Reshaping a minibinder against isopentenyldiphosphate isomerase

The target is isopentenyldiphosphate isomerase from Sphingomonadaceae, or possibly one domain of it.

Target sequence: MEHIDIYDANMRRLGSMERMAAHRAGHWHQTVHFWLVDREQGGRLFFQLRGPAVRANPDRLDATAAGHMLAGETLSAGWREVREELGIDIPPIVHELGFRTEVSDMPDGDVNREFQAIYLAEAPSGPEGFAPDPAEVHGVLAIGISDLHNLIANRIEAVTASGIIFAQGDATWRPERRRVTMDALVPRFRNYYASVAIMAERLVEGRWPLAIG

The 94-residue helical binder starts as: SDKKDIIREILELIKELLKKAREKGQSERFINKVLVIRNLVYKIFKGNNDGIAKVIVILQRMANRQDDEDLKEIIKEILKLMKKYKKIIKKAKQ

Structure prediction before any mutation:
Amino acid sequence: MEHIDIYDANMRRLGSMERMAAHRAGHWHQTVHFWLVDREQGGRLFFQLRGPAVRANPDRLDATAAGHMLAGETLSAGWREVREELGIDIPPIVHELGFRTEVSDMPDGDVNREFQAIYLAEAPSGPEGFAPDPAEVHGVLAIGISDLHNLIANRIEAVTASGIIFAQGDATWRPERRRVTMDALVPRFRNYYASVAIMAERLVEGRWPLAIG
Amino acid sequence: SDKKDIIREILELIKELLKKAREKGQSERFINKVLVIRNLVYKIFKGNNDGIAKVIVILQRMANRQDDEDLKEIIKEILKLMKKYKKIIKKAKQ
């Protein structure tokens, strides 16, 4: 049984407990959001495509890699999600963007309370160079940062996302190009996505990203 | 039918895999991957064969990475039966 560290509302550690019990009790715990960006076309931010059968937010675009912190892990140990989900090495330079909080209702009535540690790094390649685990992610899609700004600001209704997908009927990862509206993203406050996109743009421009939370 | 019997056997092996994985303290990450396979195989049992190739890829990856020999053998048996099923439905379409 997996154990996680639990926290009070000020992120002071209270102890550890079994993950599902922590969720049932509504305890705060830590997760990682890891974002990748490349320099193609003036900069592209990478999203994972969630599978159609996941419990929360099926078929939605989410942080490039994400996962729970286990009890006793340092935050940097959570960067393993990059290797586990995306099949690439952890980038040599990882920028810490701080924390955000998220409180969400789960389909079974539990309340999920997360302190999300946010990271940004340059991708070693476009999505086509990744070797993701098809049991964990359904696709990896890139959106141009300029397009993403316009989408978040409601200046345009849709953007093109491109990368790779392993759909139910596929035998391997294949190229994918699709139309993406704001509804395609996991529902979160727009300022989160905007802030990540701004820091990704800074990185592409050769400037040091700043903390956003 | 004979092909339905193969899928029933696969579903029983998946059930055994889940039980033993929990008894052996396998990670939630591993358990979730087995549940993904179960969902795809259940759709195959209901007549939707689209996921066969994906299940085979996932099972091969899981077998290669599994260090516990008992679990690895169950994964390999599921994989063997999935490949058998794939051959049967491919031949039926010819």

The target's site includes the helical Glu81 and Glu84, a loop from Asp133 to Glu136, and the strand residues His138 and Phe166. Glu2, Arg19, Met20, Pro52, Ala53 and Gln168 also line it. All structures and binding effects here come from computation, not measurement. Each variant makes swaps in the working design, the best binder so far.

1. Ser27 to Ala, Glu28 to Gln, Asp50 to Asn and Arg61 to Ile would impair recognition of the target. True? True, predicted recognition suffers greatly. Position 28 loses its salt bridge to target Arg19, and position 61 its bridge to target Asp133. Binder Arg65 picks up Asp133, apparently without making good the losses.

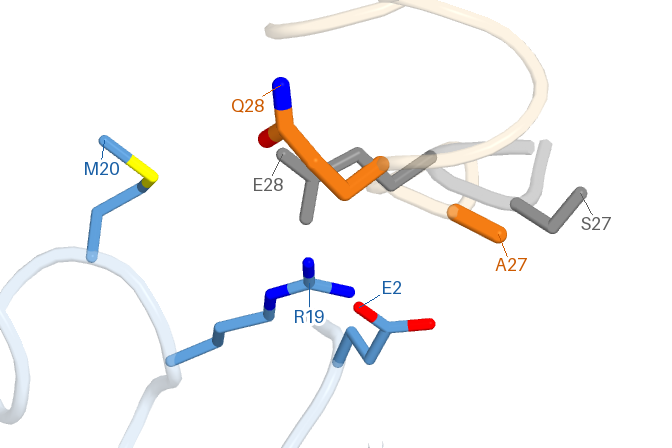
Glu28 to Gln and Ser27 to Ala near target Glu2, Arg19 and Met20, with old side chains gray, new ones orange and target residues blue. Here and below, any dashes link polar atoms that lie close in one sampled model; the text follows the consensus of the predictions, so the two can differ.

2. Do Lys15 to Asn, Glu28 to Tyr and Gly51 to Tyr strengthen or weaken the complex? Neither, to any clear degree, in the prediction. Tyr28 trades a salt bridge for packing against target Arg19 and Met20, and Tyr51 meets target Pro52 and Gln168. Binder Lys54 loses its hydrogen bonds, perhaps offsetting that packing.

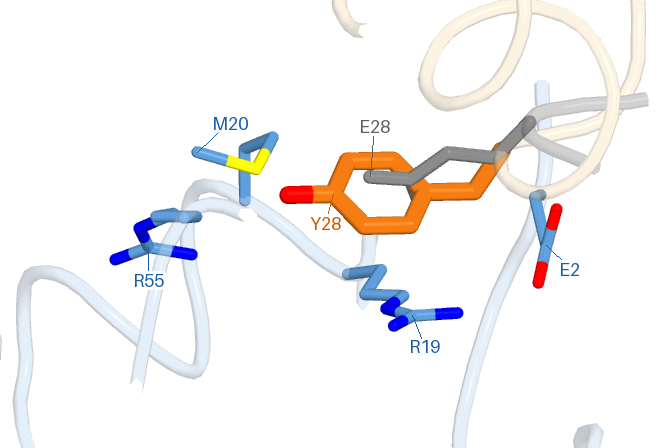
Glu28 to Tyr beside target Glu2, Arg19, Met20 and Arg55.

3. How do Val36 to Met, Lys54 to Gln and Val57 to Ala affect the favourability of binding? It is computed to fall sharply, with no reliable bound structure. Lys54 had hydrogen-bonded to target His138 and, like Val57, rested against target Phe166. No single swap can be blamed.

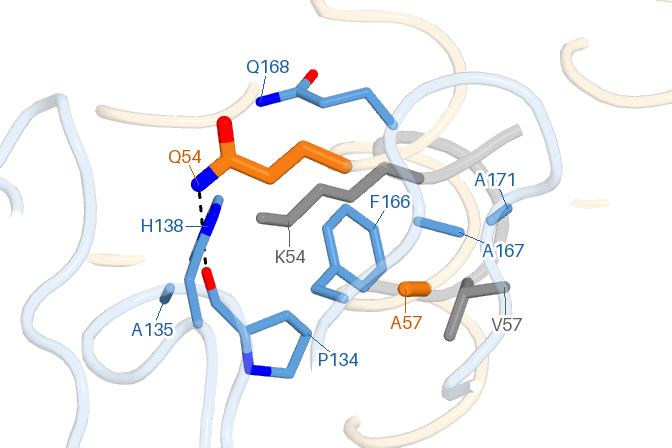
Lys54 to Gln and Val57 to Ala near target His138 and Phe166.

4. Do Asn48 to Glu, Gly51 to Tyr, Lys54 to Phe and Tyr85 to Gln reduce affinity? Yes, predicted affinity drops steeply. Phe54 lies against target His138 and Phe166 but cannot make lysine's side-chain hydrogen bonds. Binder Ile58 also leaves target Pro134, suggesting a disturbed fit.

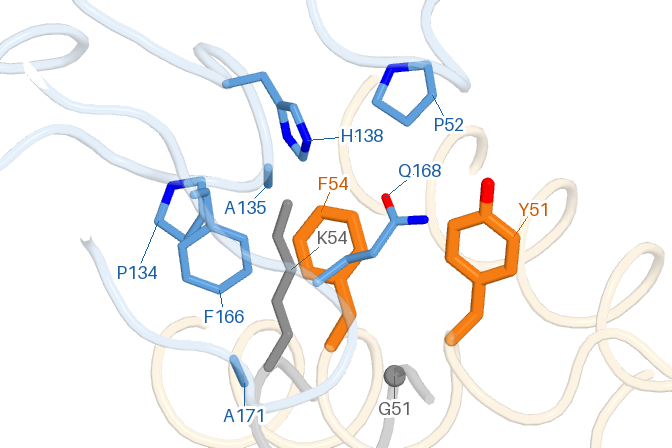
Lys54 to Phe and Gly51 to Tyr near target His138, Phe166 and Gln168.

5. Would Arg29 to Lys, Asn48 to Val and Lys54 to Ile compromise the binder's hold? Yes, the modelled hold is far weaker, and the binder's placement is uncertain. Arg29 had paired with target Glu81 and Glu136. Lysine keeps that charge with less reach, while Ile54 offers target His138 no polar group; either could matter.

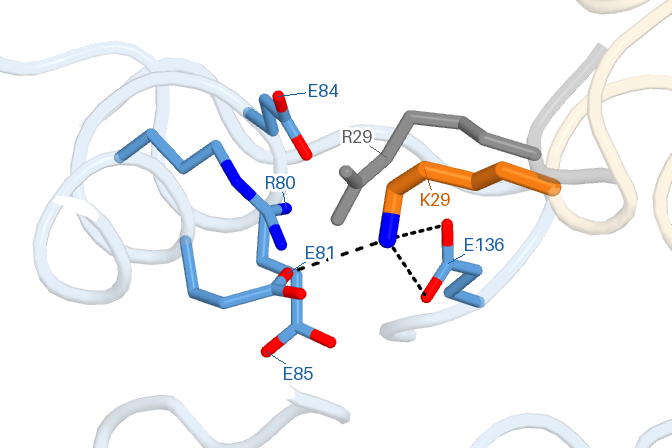
Arg29 to Lys among target Glu81, Glu84 and Glu136.

6. Should a variant with Asp50 to Gly, Gly51 to Tyr and Lys54 to Glu bind worse than the working design? Yes, it is expected to. Glu54 hydrogen-bonds to target His138 and Gln168, but lysine's bond to the Phe166 backbone is gone. A negative charge may also sit poorly at this acidic site.

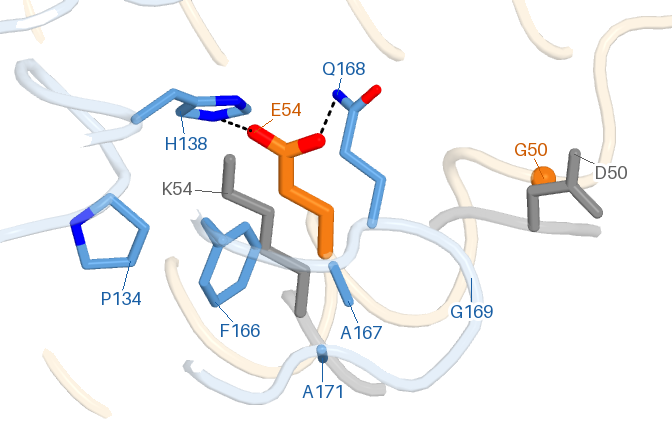
Lys54 to Glu and Asp50 to Gly near target His138, Phe166 and Gln168.

7. Glu28 to Tyr, Asn39 to Arg, Lys43 to Trp and Gly51 to Tyr would impair recognition. True? Not true; predicted recognition improves, and all four swaps enter the working design. Positions 39 and 43 had only grazed the target. Now Arg39 hydrogen-bonds to the backbone of target Ala53 and Val54, and Trp43 covers target Pro52 and Ala53. Tyr28 lies against target Arg19 and Met20, and Tyr51 against target Gln168. Both tyrosines appear in the neutral variant 2, so the new grip on the loop plausibly helps, though no swap is isolated.

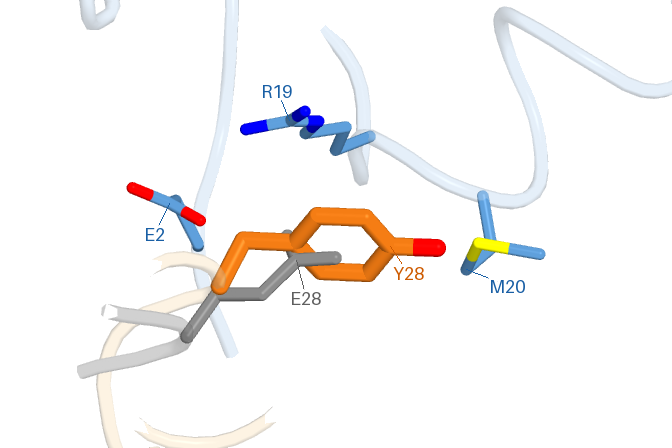
Glu28 to Tyr beside target Glu2, Arg19 and Met20.

8. Do Arg29 to Glu, Asp50 to Asn, Lys54 to Met and Arg65 to Gln strengthen or weaken the complex? They weaken it greatly in the prediction, leaving no dependable arrangement. Glu29 probably repels target Glu81, Glu84 and Glu136, the arginine's partners, and Gln65 cannot keep a salt bridge to target Asp133.

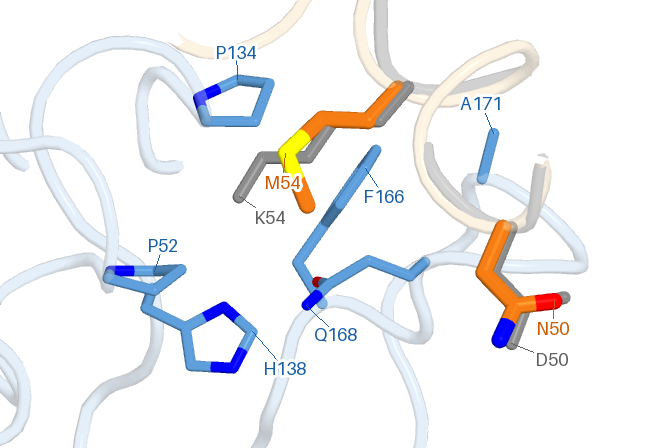
Lys54 to Met and Asp50 to Asn, overlaid on the working design's pose, near target His138, Phe166 and Gln168.

9. How do Tyr28 to Glu, Arg29 to Lys, Arg39 to Asn and Trp43 to Arg affect the favourability of binding? It is predicted to go far down. Lys29 still pairs with the target's glutamates, but position 28 leaves target Met20, position 39 loses target Val54, and position 43 leaves target Ala53. Salt bridges alone seem insufficient.

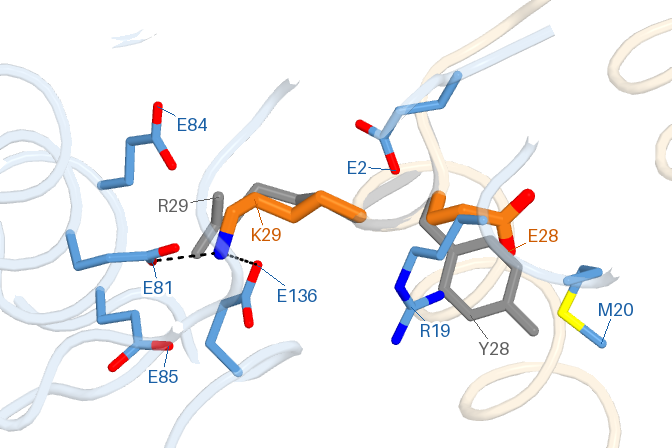
Arg29 to Lys and Tyr28 to Glu near target Arg19, Met20, Glu84 and Glu136.

10. Do Tyr51 to Trp, Lys54 to Trp, Ile58 to Val and Arg61 to Lys reduce affinity? Yes, computed affinity is much lower. The tryptophans reach target Pro52, but the smaller Val58 loses target Pro134, and Lys61 fails to bridge to target Asp133. Added bulk apparently cannot replace the hold on that loop.

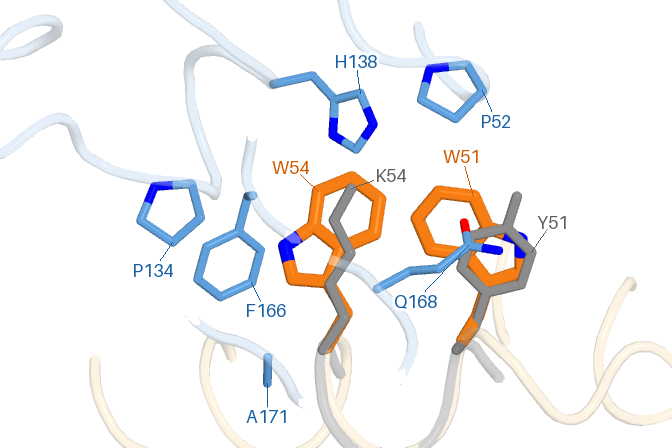
Lys54 to Trp and Tyr51 to Trp near target Pro52, Pro134 and Phe166.

11. Would Arg29 to Lys, Tyr51 to Phe and Arg61 to Ala compromise the hold? Yes, severely, as modelled. Lys29 and Phe51 keep their predecessors' main contacts, whereas Ala61 reaches neither target Asp133 nor Pro134. Losing Arg61 is the likeliest cause, although binder Lys33, Val36 and Arg39 also shed contacts.

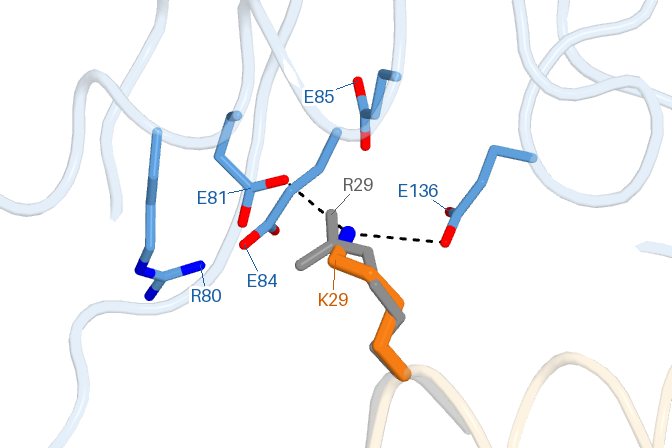
Arg29 to Lys beside target Arg80, Glu81, Glu84 and Glu136.

12. Should a variant with Lys33 to Tyr, Arg39 to Val, Leu40 to Met and Tyr51 to Lys bind worse? Yes, far worse by prediction, with no convincing complex. Tyr33 lacks the charge that paired with target Asp133 and Glu136, and Val39 lacks arginine's donors for the target backbone. Both losses may contribute.

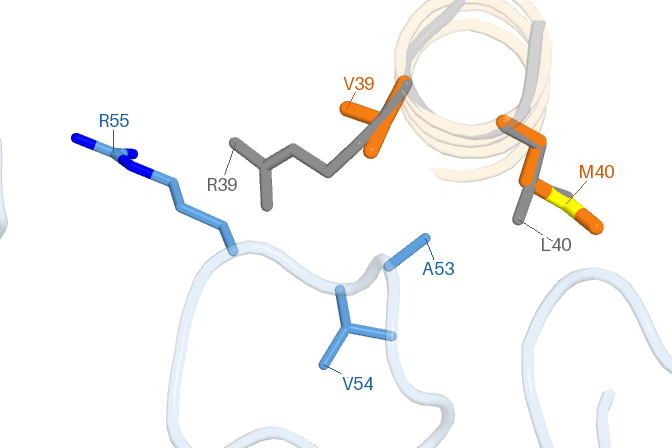
Arg39 to Val and Leu40 to Met, overlaid on the working design's pose, near target Ala53, Val54 and Arg55.

13. Tyr28 to Phe, Leu40 to Glu, Tyr51 to Asp and Arg61 to Tyr would impair recognition. True? True, the predicted loss is large, and the binding geometry is unresolved. Acids replace side chains that lay against target Ala53 and Gln168, and Tyr61 cannot form a salt bridge with target Asp133. A more negative face probably suits this site badly.

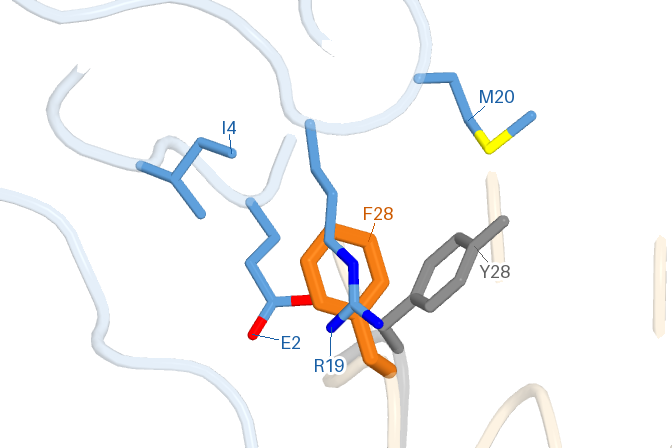
Tyr28 to Phe, overlaid on the working design's pose, near target Glu2, Arg19 and Met20.

14. Do Lys33 to Arg, Val36 to Phe, Lys54 to Tyr and Ile58 to Phe strengthen or weaken the complex? They are computed to weaken it greatly, and no trustworthy fit emerges. Every swap enlarges a side chain already touching the target, so crowding around target Ala53, Pro134, Ala135 and Phe166 is plausible.

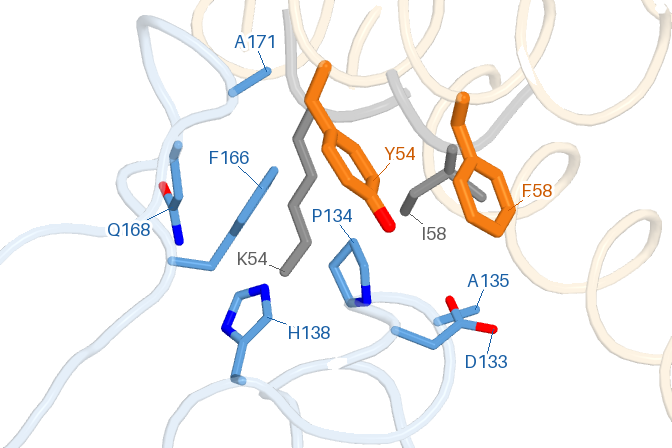
Lys54 to Tyr and Ile58 to Phe near target Pro134, Ala135 and Phe166.

15. How do Ser27 to Lys, Ala53 to Pro and Lys54 to Gln in the binder affect the favourability of binding? It is predicted to go up, and all three join the working design. Gln54 stays against target Phe166 and hydrogen-bonds to target His138, which Lys54 had ceased to do. Lys27 only brushes target Glu2 and Glu84, and binder Pro53 remains peripheral. Gln54 also appears in the much poorer variant 3, so the accompanying swaps and background evidently matter.

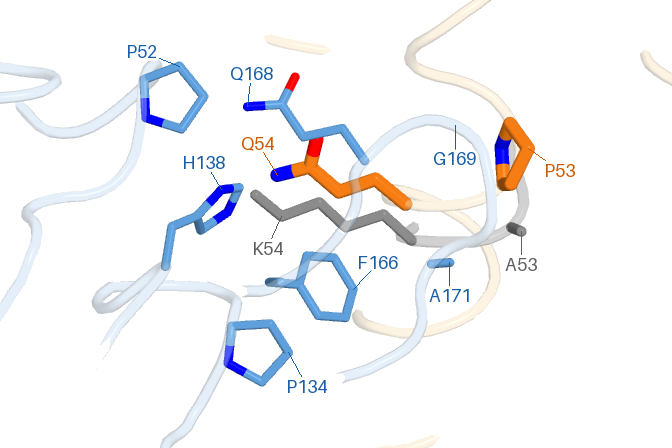
Binder Lys54 to Gln and Ala53 to Pro near target His138, Phe166 and Ala171.

16. Do Arg22 to Asn, Lys27 to Asp, Arg29 to Tyr and Arg61 to Asn reduce affinity? Yes, expected affinity plunges, and the binder cannot be placed reliably. Each swap removes a positive charge. The probable cost lies in the salt bridges from Arg29 to the target's glutamates and from Arg61 to target Asp133.

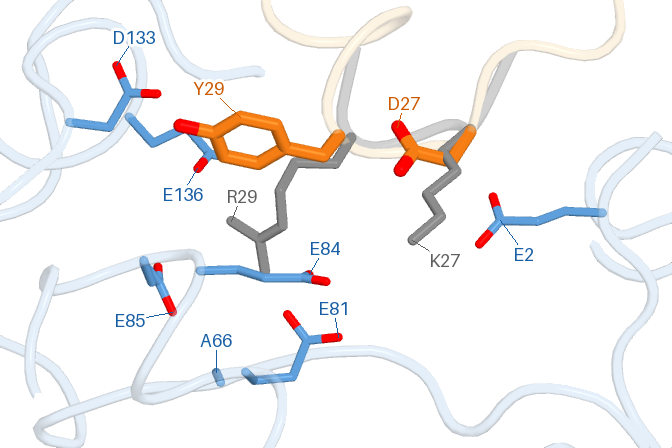
Arg29 to Tyr and Lys27 to Asp, overlaid on the working design's pose, near target Glu81, Glu84 and Glu136.

17. Would Arg39 to Tyr, Pro53 to Ser, Arg61 to Glu and Arg65 to Asn compromise the hold? Yes, the predicted hold is far looser, with no credible bound position. Glu61 likely repels target Asp133, the arginine's partner, and Tyr39 may not reproduce the hydrogen bond to the backbone of target Ala53.

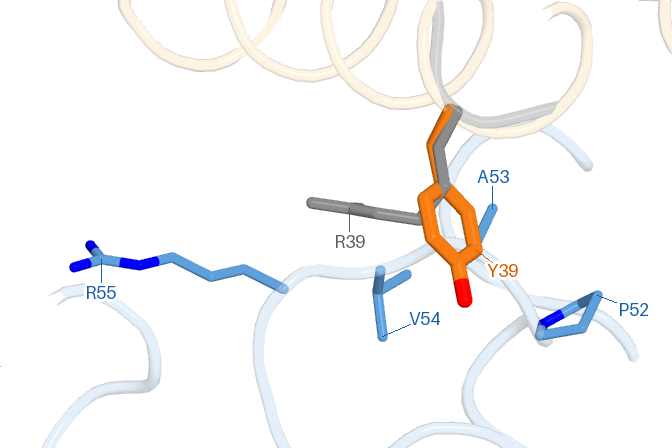
Arg39 to Tyr, overlaid on the working design's pose, near target Pro52, Ala53 and Val54.

The best design is variant 15, which also carries the swaps of variant 7 and is predicted to bind far better than the start, with a confidently modelled interface.

Final sequence: SDKKDIIREILELIKELLKKAREKGQKYRFINKVLVIRRLVYWIFKGNNDYIPQVIVILQRMANRQDDEDLKEIIKEILKLMKKYKKIIKKAKQ

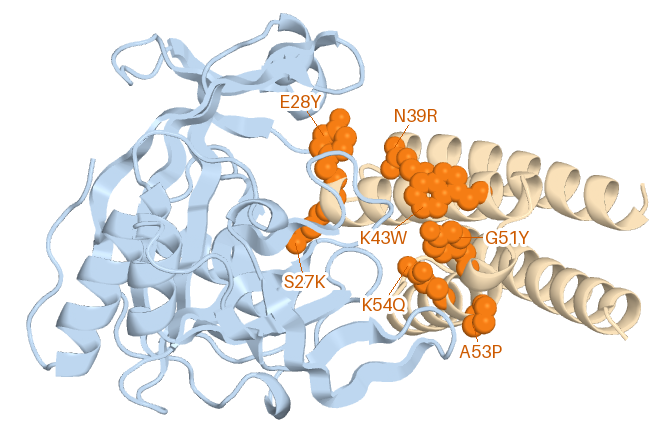
The final complex, with the target pale blue, the binder pale orange and side chains that differ from the start as orange spheres.

The predictions favour positive side chains facing the target's acids: binder Arg29 against Glu81, Glu84 and Glu136, and binder Lys33 and Arg61 against Asp133. Every variant that alters one of these fares far worse, even when the charge is kept, though other swaps always come along.

They also favour aromatic rings where there seems to be room: Tyr28 on target Arg19 and Met20, Trp43 on target Pro52 and Ala53, and Tyr51 on target Gln168. Binder Arg39 supplies a hydrogen bond to the target backbone, and a slender polar residue such as Gln54 suits the space by target His138 and Phe166. The binder's aliphatic Val36, Leu40, Val57 and Ile58 complete the packing. On the same combined evidence, the predictions disfavour acidic or neutral residues at binder positions 29 and 61, aromatic or nonpolar ones at 54, and resizing Ile58.